# Nanobody substitutions against a HicB family antitoxin

The target was a type II toxin-antitoxin system HicB family antitoxin from a Polyangiaceae bacterium.

Target sequence: MKSGRGVRVVRQDDGKLAARLPGRPECVGYGTTDVEAIAELFAVRTELEGHDAPRLRPADDGGWWAESARHPGCTARGETPAEAIAAVRRMEERWR

Starting nanobody, numbered sequentially: EVQLVESGGGLVQAGGSLRLSCVASGIIFDDDLLAWYRQPPGNERDWVATIWRTITIYADSVKGRFTVSRDNAKNTLYLQMNSLEPEDTATYYCWDFNDDIWGQGTLVTVSS

Structure prediction before any mutation:
């Protein structure tokens, strides 16, 4: 069988679902239902492939940092890739 | 070599229907997250619908009119478009999220 290349939805220890793209740890979406988790995964991937995509990197404590492509040095942290992206987008709106 | 090939586009009157197909070769769709996008003339590419297994998600502008589906035995993604409107005129693309692969597109023109 294929080595798990497809999207997987897995229950986390806290009961939430995680939709993941194997080999791309930043491509993950969470939700209480499959639909929510898949929708968030798709939104994260869309942001990362869009024009001016923020750059994500894992934080040492398990969260994520996002850096704005529009404003170097404009960074924000989130618990998840989606939250980090949303946070940096809010920072961009106020960046001077 | 991996290829996605769309078909089924054409000229249709407002209120009509079309069914688009996207056939994959070189990969197997089974657990891939797949999507339809469209690019209206002179505009950027817009998301239309997404499918993973049996879970489907639609842009608000197409809900109730478009249905995305798949046939794993044929390695094919479908978009059934009903109640077409002139603003649905666009080149329609299928996209494999997992491999980041696009088809060449198929043109849909909806006339008044």
């Amino acid at each position: 069988m294929k080595s798990g290349r497809g999207v997987r939805v897995v229950r986390q220890d806290d009961g939430k679902l995680a939709a993941r793209l194997p080999g791309r740890p930043e491509c993950v979406g969470y939700g209480t239902t499959d639909v929510e988790a898949i929708a968030e995964l798709f939104a994260v991937r869309t942001e990362l492939e869009g024009h001016d995509a923020p750059r994500l990197r894992p934080a040492d404590d398990g969260g994520w940092w996002a850096e704005s492509a529009r404003h170097p040095g404009c960074t924000a942290r989130g618990e998840t890739p989606a939250e980090a992206i949303a946070a940096v987008r809010r920072m961009e709106e106020r960046w001077r | 070599e991996v290829q996605l090939v769309e078909s089924g586009g054409g000229l249709v009157q407002a209120g009509g229907s079309l069914r688009l197909s996207c056939v994959a070769s070189g990969i197997i769709f089974d657990d891939d997250l797949l999507a339809w996008y469209r690019q209206p003339p002179g505009n950027e590419r817009d998301w239309v619908a997404t499918i993973w297994r049996t879970i489907t998600i639609y842009a608000d502008s197409v809900k109730g009119r478009f249905t995305v589906s798949r046939d794993n035995a044929k390695n094919t993604l479908y978009l059934q478009m009903n109640s077409l409107e002139p603003e649905d005129t666009a080149t329609y693309y299928c996209w494999d999220f997992n491999d980041d692969i696009w088809g060449q597109g198929t043109l849909v023109t909806v006339s008044s």

Every structure and binding outcome here came from computation rather than experiment.

## The binder's loops around target Arg5 and Phe42

The first round put proline in place of Asp31, asparagine in place of Asp32, tyrosine in place of Arg53 and methionine in place of Phe97. Asp31 had shared a backbone hydrogen bond with target Val7, Asp32 had a salt bridge to target Arg5, and Arg53 had no steady partner. Phe97 had nestled among target Val7, Leu21, Leu41, Phe42 and Arg45.

The predicted binding verdict was unfavorable, and the start remained the parent sequence. No reliable pose emerged, perhaps because several contacts were disturbed at once.

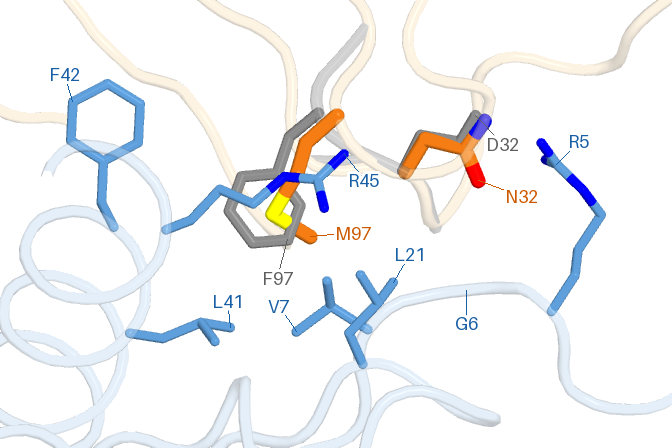
Methionine 97 and asparagine 32 overlaid on the parent's pose near target Arg5 and Phe42, with old side chains gray, new ones orange and target residues blue. Dashes in these pictures mark polar contacts in a single prediction; the description keeps to bonds found in a majority of the models.

Round two tried tyrosine in place of Asp31, serine in place of Thr50, methionine in place of Ile57 and glutamine in place of Asn98. Asp31 had bonded to target Val7, Thr50 had touched target Phe42, and Ile57 target Ile38 and Ala39. Asn98 had hydrogen-bonded to the target's Arg5 backbone.

The change hurt predicted binding and was dropped. The model could not place this variant confidently, so contacts offered no explanation.

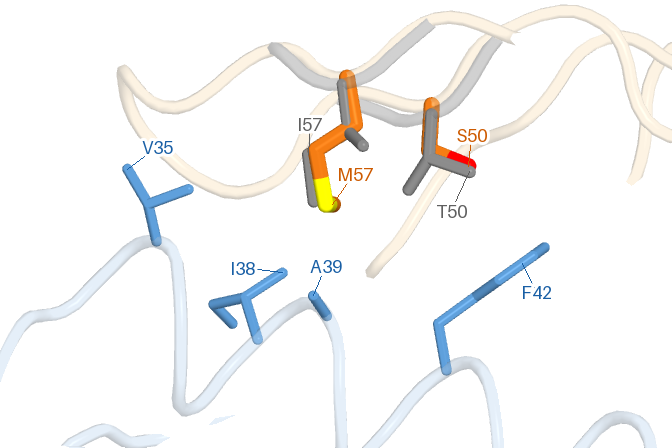
Methionine 57 and serine 50 overlaid on the parent's pose beside target Ile38, Ala39 and Phe42.

Round three put tyrosine in place of Asp32, the partner of target Arg5, and methionine in place of Ile57, which had rested on target Ile38 and Ala39.

With these in the binder, predicted affinity rose sharply, and the variant became the parent sequence. Tyr32 lay against target Gly6, while Met57 reached target Ala39 and Phe42. Flexible, nonpolar methionine may have suited that helix face, though the credit belonged to the pair.

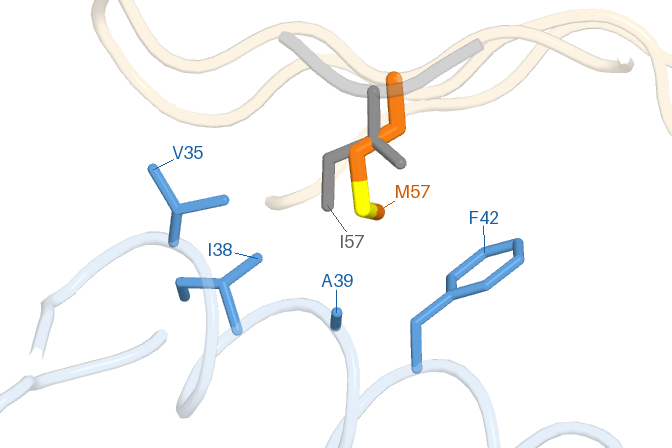
Methionine in place of Ile57 beside target Ile38, Ala39 and Phe42.

Round four brought tyrosine in place of Leu33, phenylalanine in place of Met57 and glutamate in place of Asp100. Leu33 had touched target Val7 and Phe42, Met57 target Ala39 and Phe42, and Asp100 had sat near the like-charged target Glu49.

Modelled binding was greatly reduced, and the parent stayed. No dependable pose formed. The added rings may have crowded target Phe42, and glutamate kept the negative charge.

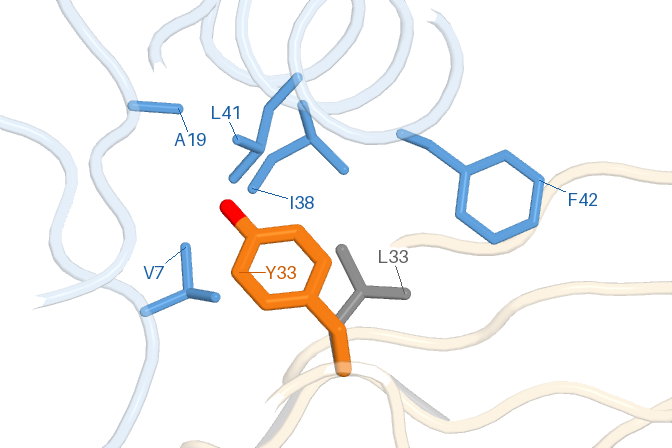
Tyrosine in place of Leu33, overlaid on the parent's pose near target Val7 and Phe42.

Round five used methionine in place of Asp99, which had grazed target Arg45, and glutamine in place of Asp100, the neighbor of target Glu49.

Given these substitutions, the model expected much diminished binding, so neither was kept. The pose became uncertain. Removing a repulsion sounded helpful, but the loop's acidity may have complemented the target's nearby arginines.

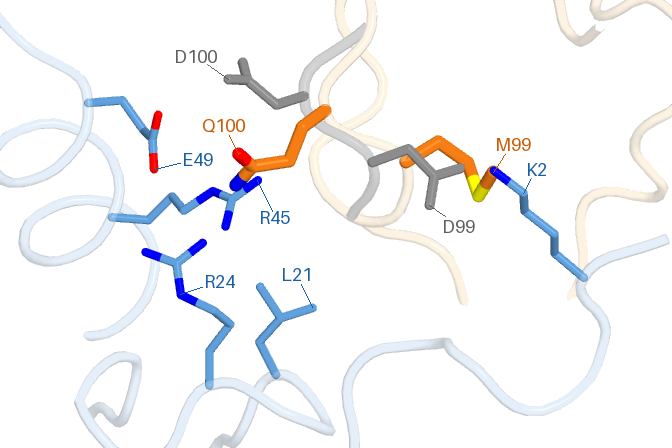
Methionine 99 and glutamine 100 overlaid on the parent's pose near target Arg45 and Glu49.

## CDR2 and its neighbors along the target helix

Round six put aspartate in place of Ile28, tyrosine in place of Thr50 and phenylalanine in place of Trp52. Ile28 had no steady contact, and Thr50 had touched target Phe42. Trp52 had covered target Val7, Val9 and Ile38 and hydrogen-bonded to the Val7 backbone.

Predicted binding came out stronger than for the parent sequence, and all three were carried forward. Tyr50 touched target Ile38 as well as Phe42, and Phe52 kept the packing without the hydrogen bond. Asp28 found no partner, and Met57 left target Ala39. Nonpolar coverage may have mattered more than that bond.

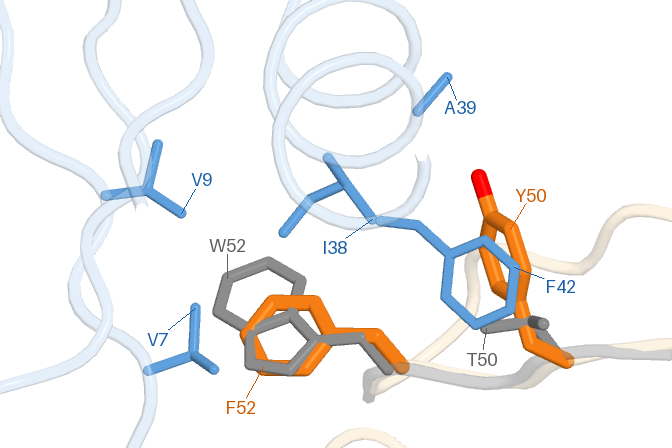
Phenylalanine 52 and tyrosine 50 against target Val7, Val9, Ile38 and Phe42.

Round seven tried histidine in place of Tyr50, lysine in place of Arg53 and glutamate in place of Asp99. Tyr50 had spanned target Ile38 and Phe42, Arg53 had brushed target Val7, and Asp99 now had a salt bridge to target Arg5.

The computed verdict was strongly unfavorable, and the parent stood. His50 touched only target Phe42, Lys53 had no steady contact, and Glu99 kept the bridge. Met57 regained target Ala39, but Tyr32 lost its hold on target Arg5. Thinner packing around Ile38 and Arg5 may have contributed.

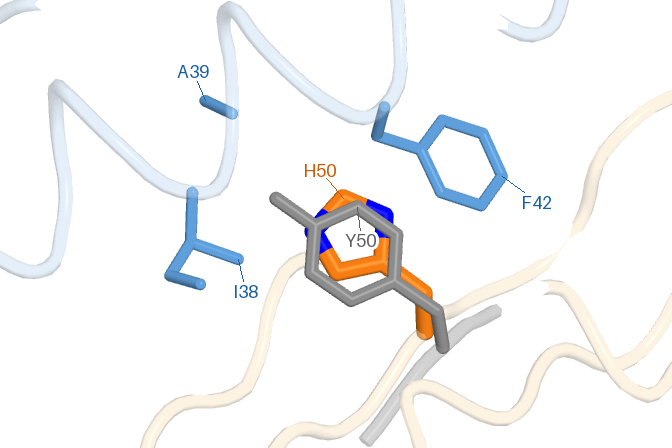
Histidine in place of Tyr50 near target Ile38 and Phe42.

Round eight placed asparagine in place of Leu33 and threonine in place of Phe97. Both old residues had pressed on target Phe42, and Phe97 also on the target's Val7, Leu21, Leu41 and Arg45.

The change badly hurt predicted binding and was discarded. No convincing complex appeared, probably because small polar side chains covered this hydrophobic patch poorly.

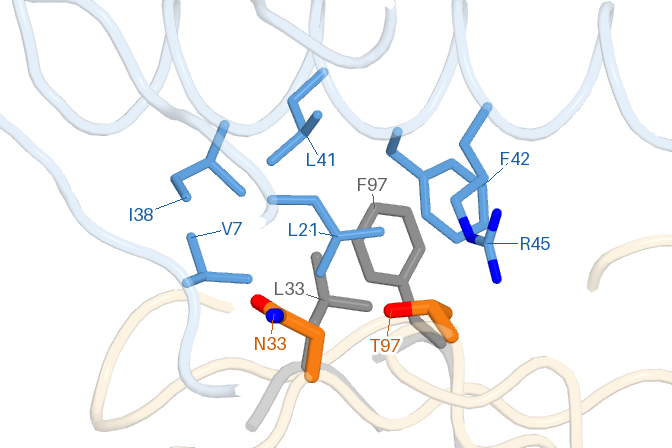
Threonine 97 and asparagine 33 overlaid on the parent's pose near target Val7, Leu21 and Phe42.

## The target's N-terminal loop

Round nine put lysine in place of Arg53, which had skimmed target Val7, and phenylalanine in place of Asn98, which had touched target Leu21 and bonded to the target's Arg5 backbone.

With this pair, predicted affinity fell steeply, and the parent was retained. The model found no trustworthy pose. Phenylalanine could not supply asparagine's side-chain hydrogen bond, and these particular surroundings may have offered nothing in exchange.

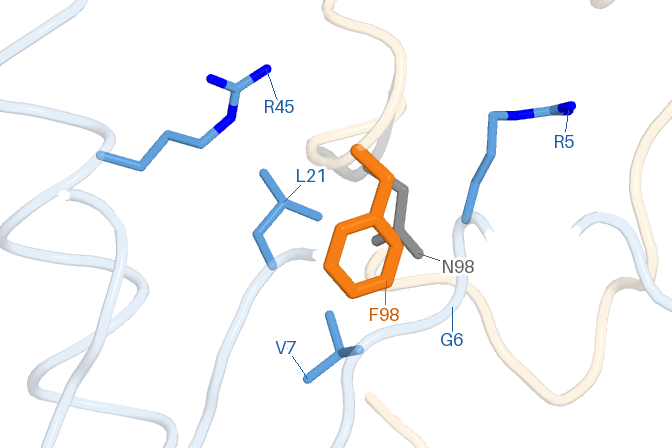
Phenylalanine in place of Asn98, overlaid on the parent's pose near target Arg5, Val7 and Leu21.

Round ten used isoleucine in place of Asp28, aspartate in place of Tyr32 and aspartate in place of Thr54. Only Tyr32 had steady contacts, hydrogen-bonding to target Ser3 and Arg5 and lying on Arg5 and Gly6.

Modelled binding was reduced, leaving the parent unchanged. None of the new residues engaged the target, and Asn98 lost its bond to target Arg5. Aspartate 32 did not recover its original salt bridge, suggesting that tyrosine served this pose better.

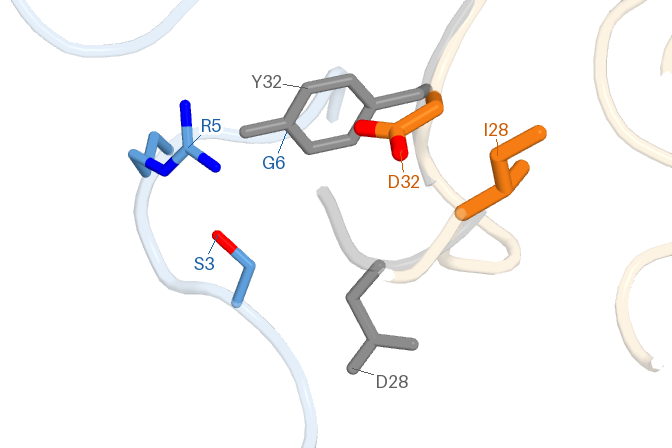
Aspartate 32 and isoleucine 28, shown with target Ser3, Arg5 and Gly6.

Round eleven combined methionine in place of Leu33, threonine in place of Tyr50, lysine in place of Arg53 and phenylalanine in place of Asn98. Leu33 and Tyr50 had touched target Phe42, and Tyr50 also Ile38. Arg53 had skimmed target Val7, while Asn98 had engaged target Arg5 and Leu21.

Given this set, the model expected improved binding, and it became the parent sequence. The pose shifted. Met33 touched target Ile38 and Phe42, Thr50 target Phe42, Lys53 target Val35, and Phe98 target Val7 and Ile38. In the framework, Tyr37 gained target Met1 and a hydrogen bond to target Arg45, and Trp47 gained target Thr46. Asp31 and Tyr32 lost their bonds to target Val7 and Arg5, respectively.

Lys53 and Phe98 had fared poorly in round nine, so the substitutions at 33 and 50 together made the difference. Perhaps they made room for the new seating.

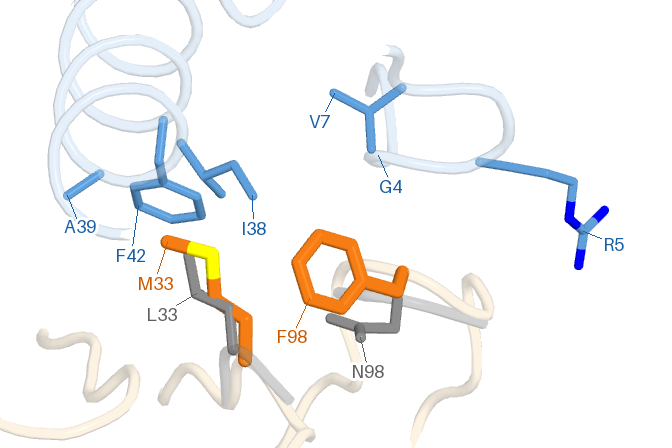
Phenylalanine 98 and methionine 33 near target Val7, Ile38 and Phe42, with the old binder overlaid on the new pose.

## CDR3 between the target's loop and helix

Round twelve put aspartate in place of Phe98, which had covered target Val7 and Ile38, and threonine in place of Asp100, which had touched target Ser3.

Predicted binding came out far weaker than for the parent, which was kept. No firm pose resulted. A carboxylate was probably a poor replacement for a ring between those nonpolar side chains.

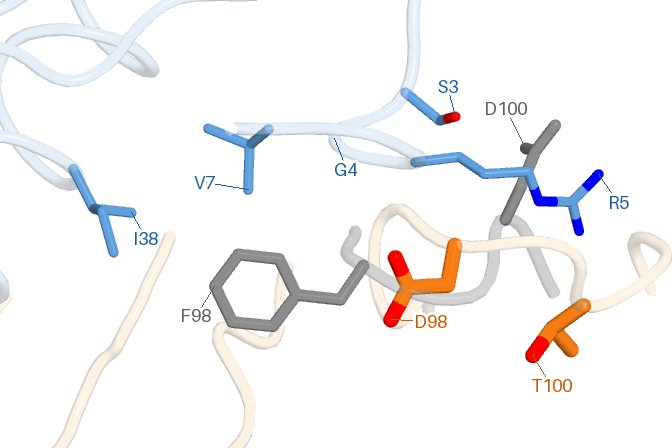
Aspartate 98 and threonine 100 overlaid on the parent's pose near target Ser3, Val7 and Ile38.

Round thirteen tried phenylalanine in place of Trp95 and asparagine in place of Asp99. Trp95 had spread across target Met1, Ser3 and Arg45, and Asp99 had a backbone hydrogen bond with target Arg5.

The predicted verdict was heavily unfavorable, and both were dropped. Phe95 only grazed target Arg45, and Asn99 target Arg5. Tyr37 lost target Met1 and Arg45, and Phe97 lost target Ser3, although Asp100 gained a salt bridge to target Arg45. Tryptophan's broad ring may have supported this whole cluster.

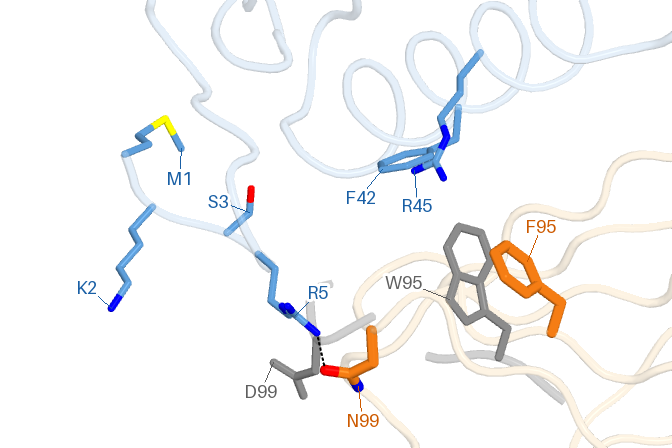
Phenylalanine 95 and asparagine 99 near target Met1, Ser3, Arg5 and Arg45.

Round fourteen brought isoleucine in place of Met57, leucine in place of both Phe97 and Phe98, and tyrosine in place of Asp99. Met57 had touched target Ala39 and Phe42, and Phe97 target Ser3, Gly4, Phe42 and Arg45. Phe98 had covered target Val7 and Ile38, and Asp99 had bonded to target Arg5.

The change severely hurt predicted binding and was not adopted. The binder had no clear placement, hinting that leucines could not fill the rings' space, though any of the substitutions could have contributed.

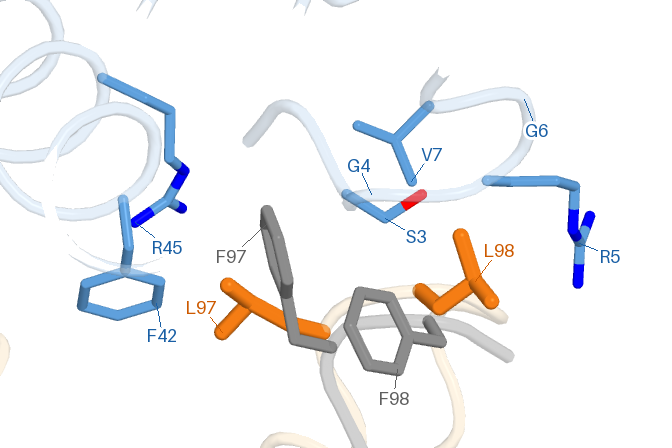
Leucines 97 and 98 overlaid on the parent's pose near target Gly4, Val7, Phe42 and Arg45.

Round fifteen put isoleucine in place of Ala35, which had just reached target Phe42, and valine in place of Phe97, which had lain between that residue and the target's N-terminal loop.

With these in the binder, predicted affinity dropped sharply, so the parent stayed. No pose was convincing. Valine may have left a gap that extra bulk at 35 could not fill.

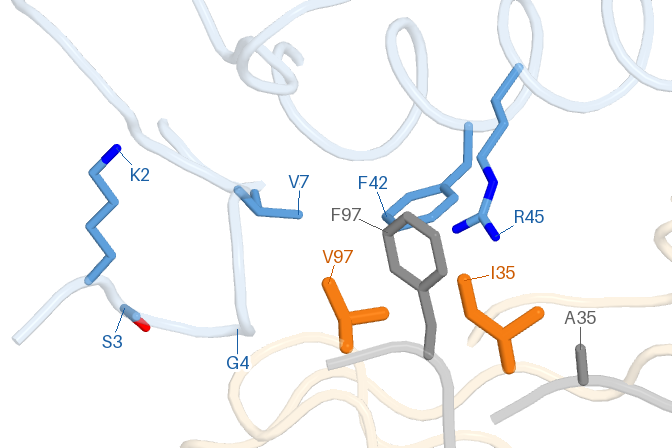
Valine 97 and isoleucine 35, shown with target Gly4, Phe42 and Arg45.

Round sixteen used serine in place of Asp30, tyrosine in place of Phe52 and aspartate in place of Phe98. Asp30 had no steady partner, Phe52 had touched target Val35 and Ile38, and Phe98 target Val7 and Ile38.

Modelled binding was much reduced, and the variant was set aside. The pose moved, with Ser30 still free. Tyr52 and Asp98 both hydrogen-bonded to the target's Val7 backbone, Tyr52 packing against target Val7 and Ile38, and Asp98 against target Gly6 and Leu21. Tyr37 traded target Met1 and Arg45 for Phe42, and Trp47 lost target Thr46. The new contacts apparently did not repay those losses.

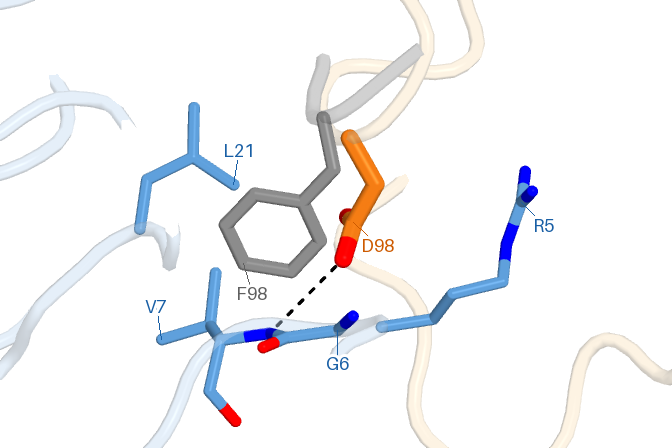
Aspartate in place of Phe98 near target Gly6, Val7 and Leu21, with the old binder overlaid on the new pose.

Round seventeen put tryptophan in place of Phe52, which had rested on target Val35 and Ile38, and leucine in place of Phe97, which had touched target Ser3, Gly4, Phe42 and Arg45.

Given this pair, the model expected greatly diminished binding, and the parent stood. No reliable complex formed. Tryptophan 52 had been tolerated in the earlier pose, which cast suspicion on leucine 97 without proving it responsible.

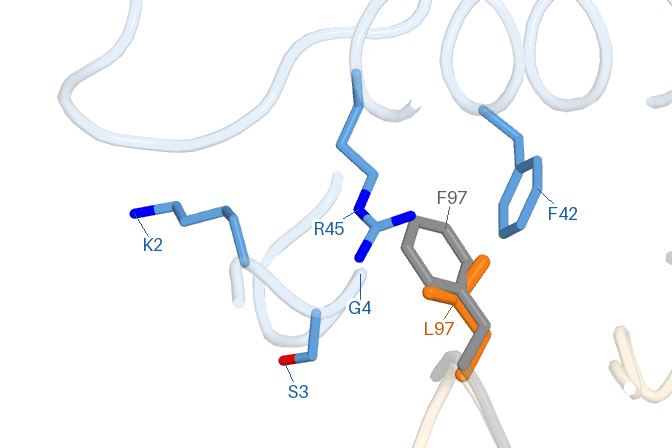
Leucine in place of Phe97, overlaid on the parent's pose near target Gly4, Phe42 and Arg45.

## The whole interface

The best design came from round eleven, with a confidently modelled interface and far better predicted binding than the start. It carried Asp28, Tyr32, Met33, Phe52, Lys53, Met57 and Phe98, with position 50 back to threonine.

Final sequence: EVQLVESGGGLVQAGGSLRLSCVASGIDFDDYMLAWYRQPPGNERDWVATIFKTITMYADSVKGRFTVSRDNAKNTLYLQMNSLEPEDTATYYCWDFFDDIWGQGTLVTVSS

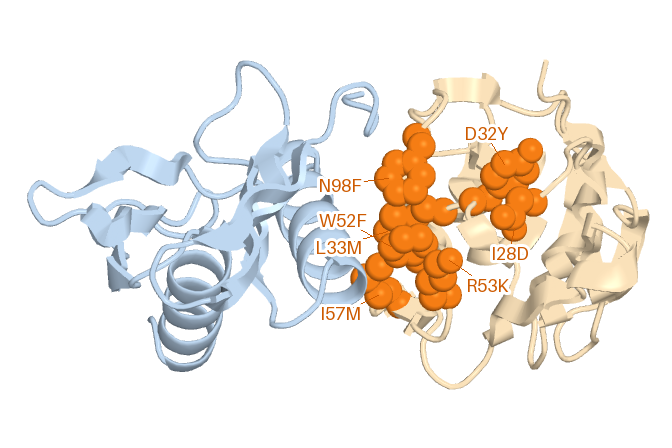
The final complex, with the target pale blue, the binder pale orange and side chains differing from the start as orange spheres.

The predictions favored largely nonpolar coverage of the target helix at Val35, Ile38, Ala39 and Phe42. Binder Met33 and Met57 supplied flexible packing, alongside Trp47, a small Thr50, Phe52 and Ile55. Toward the target's N-terminal loop and Arg45, they favored aromatics: binder Tyr37, Trp95, Phe97 and, given suitable neighbors at 33 and 50, Phe98. Binder Asp99 and Asp100 lined the polar edge by target Arg5 and Ser3.

They disfavored variants with smaller side chains at binder positions 95 and 97, aspartate at 98, or replacements at 99 and 100. Every variant lacking Phe97 lost its dependable pose. Because substitutions always came in groups, these were patterns rather than isolated effects, but they pointed toward preserving the aromatic packing and against trading it for extra polar bonds.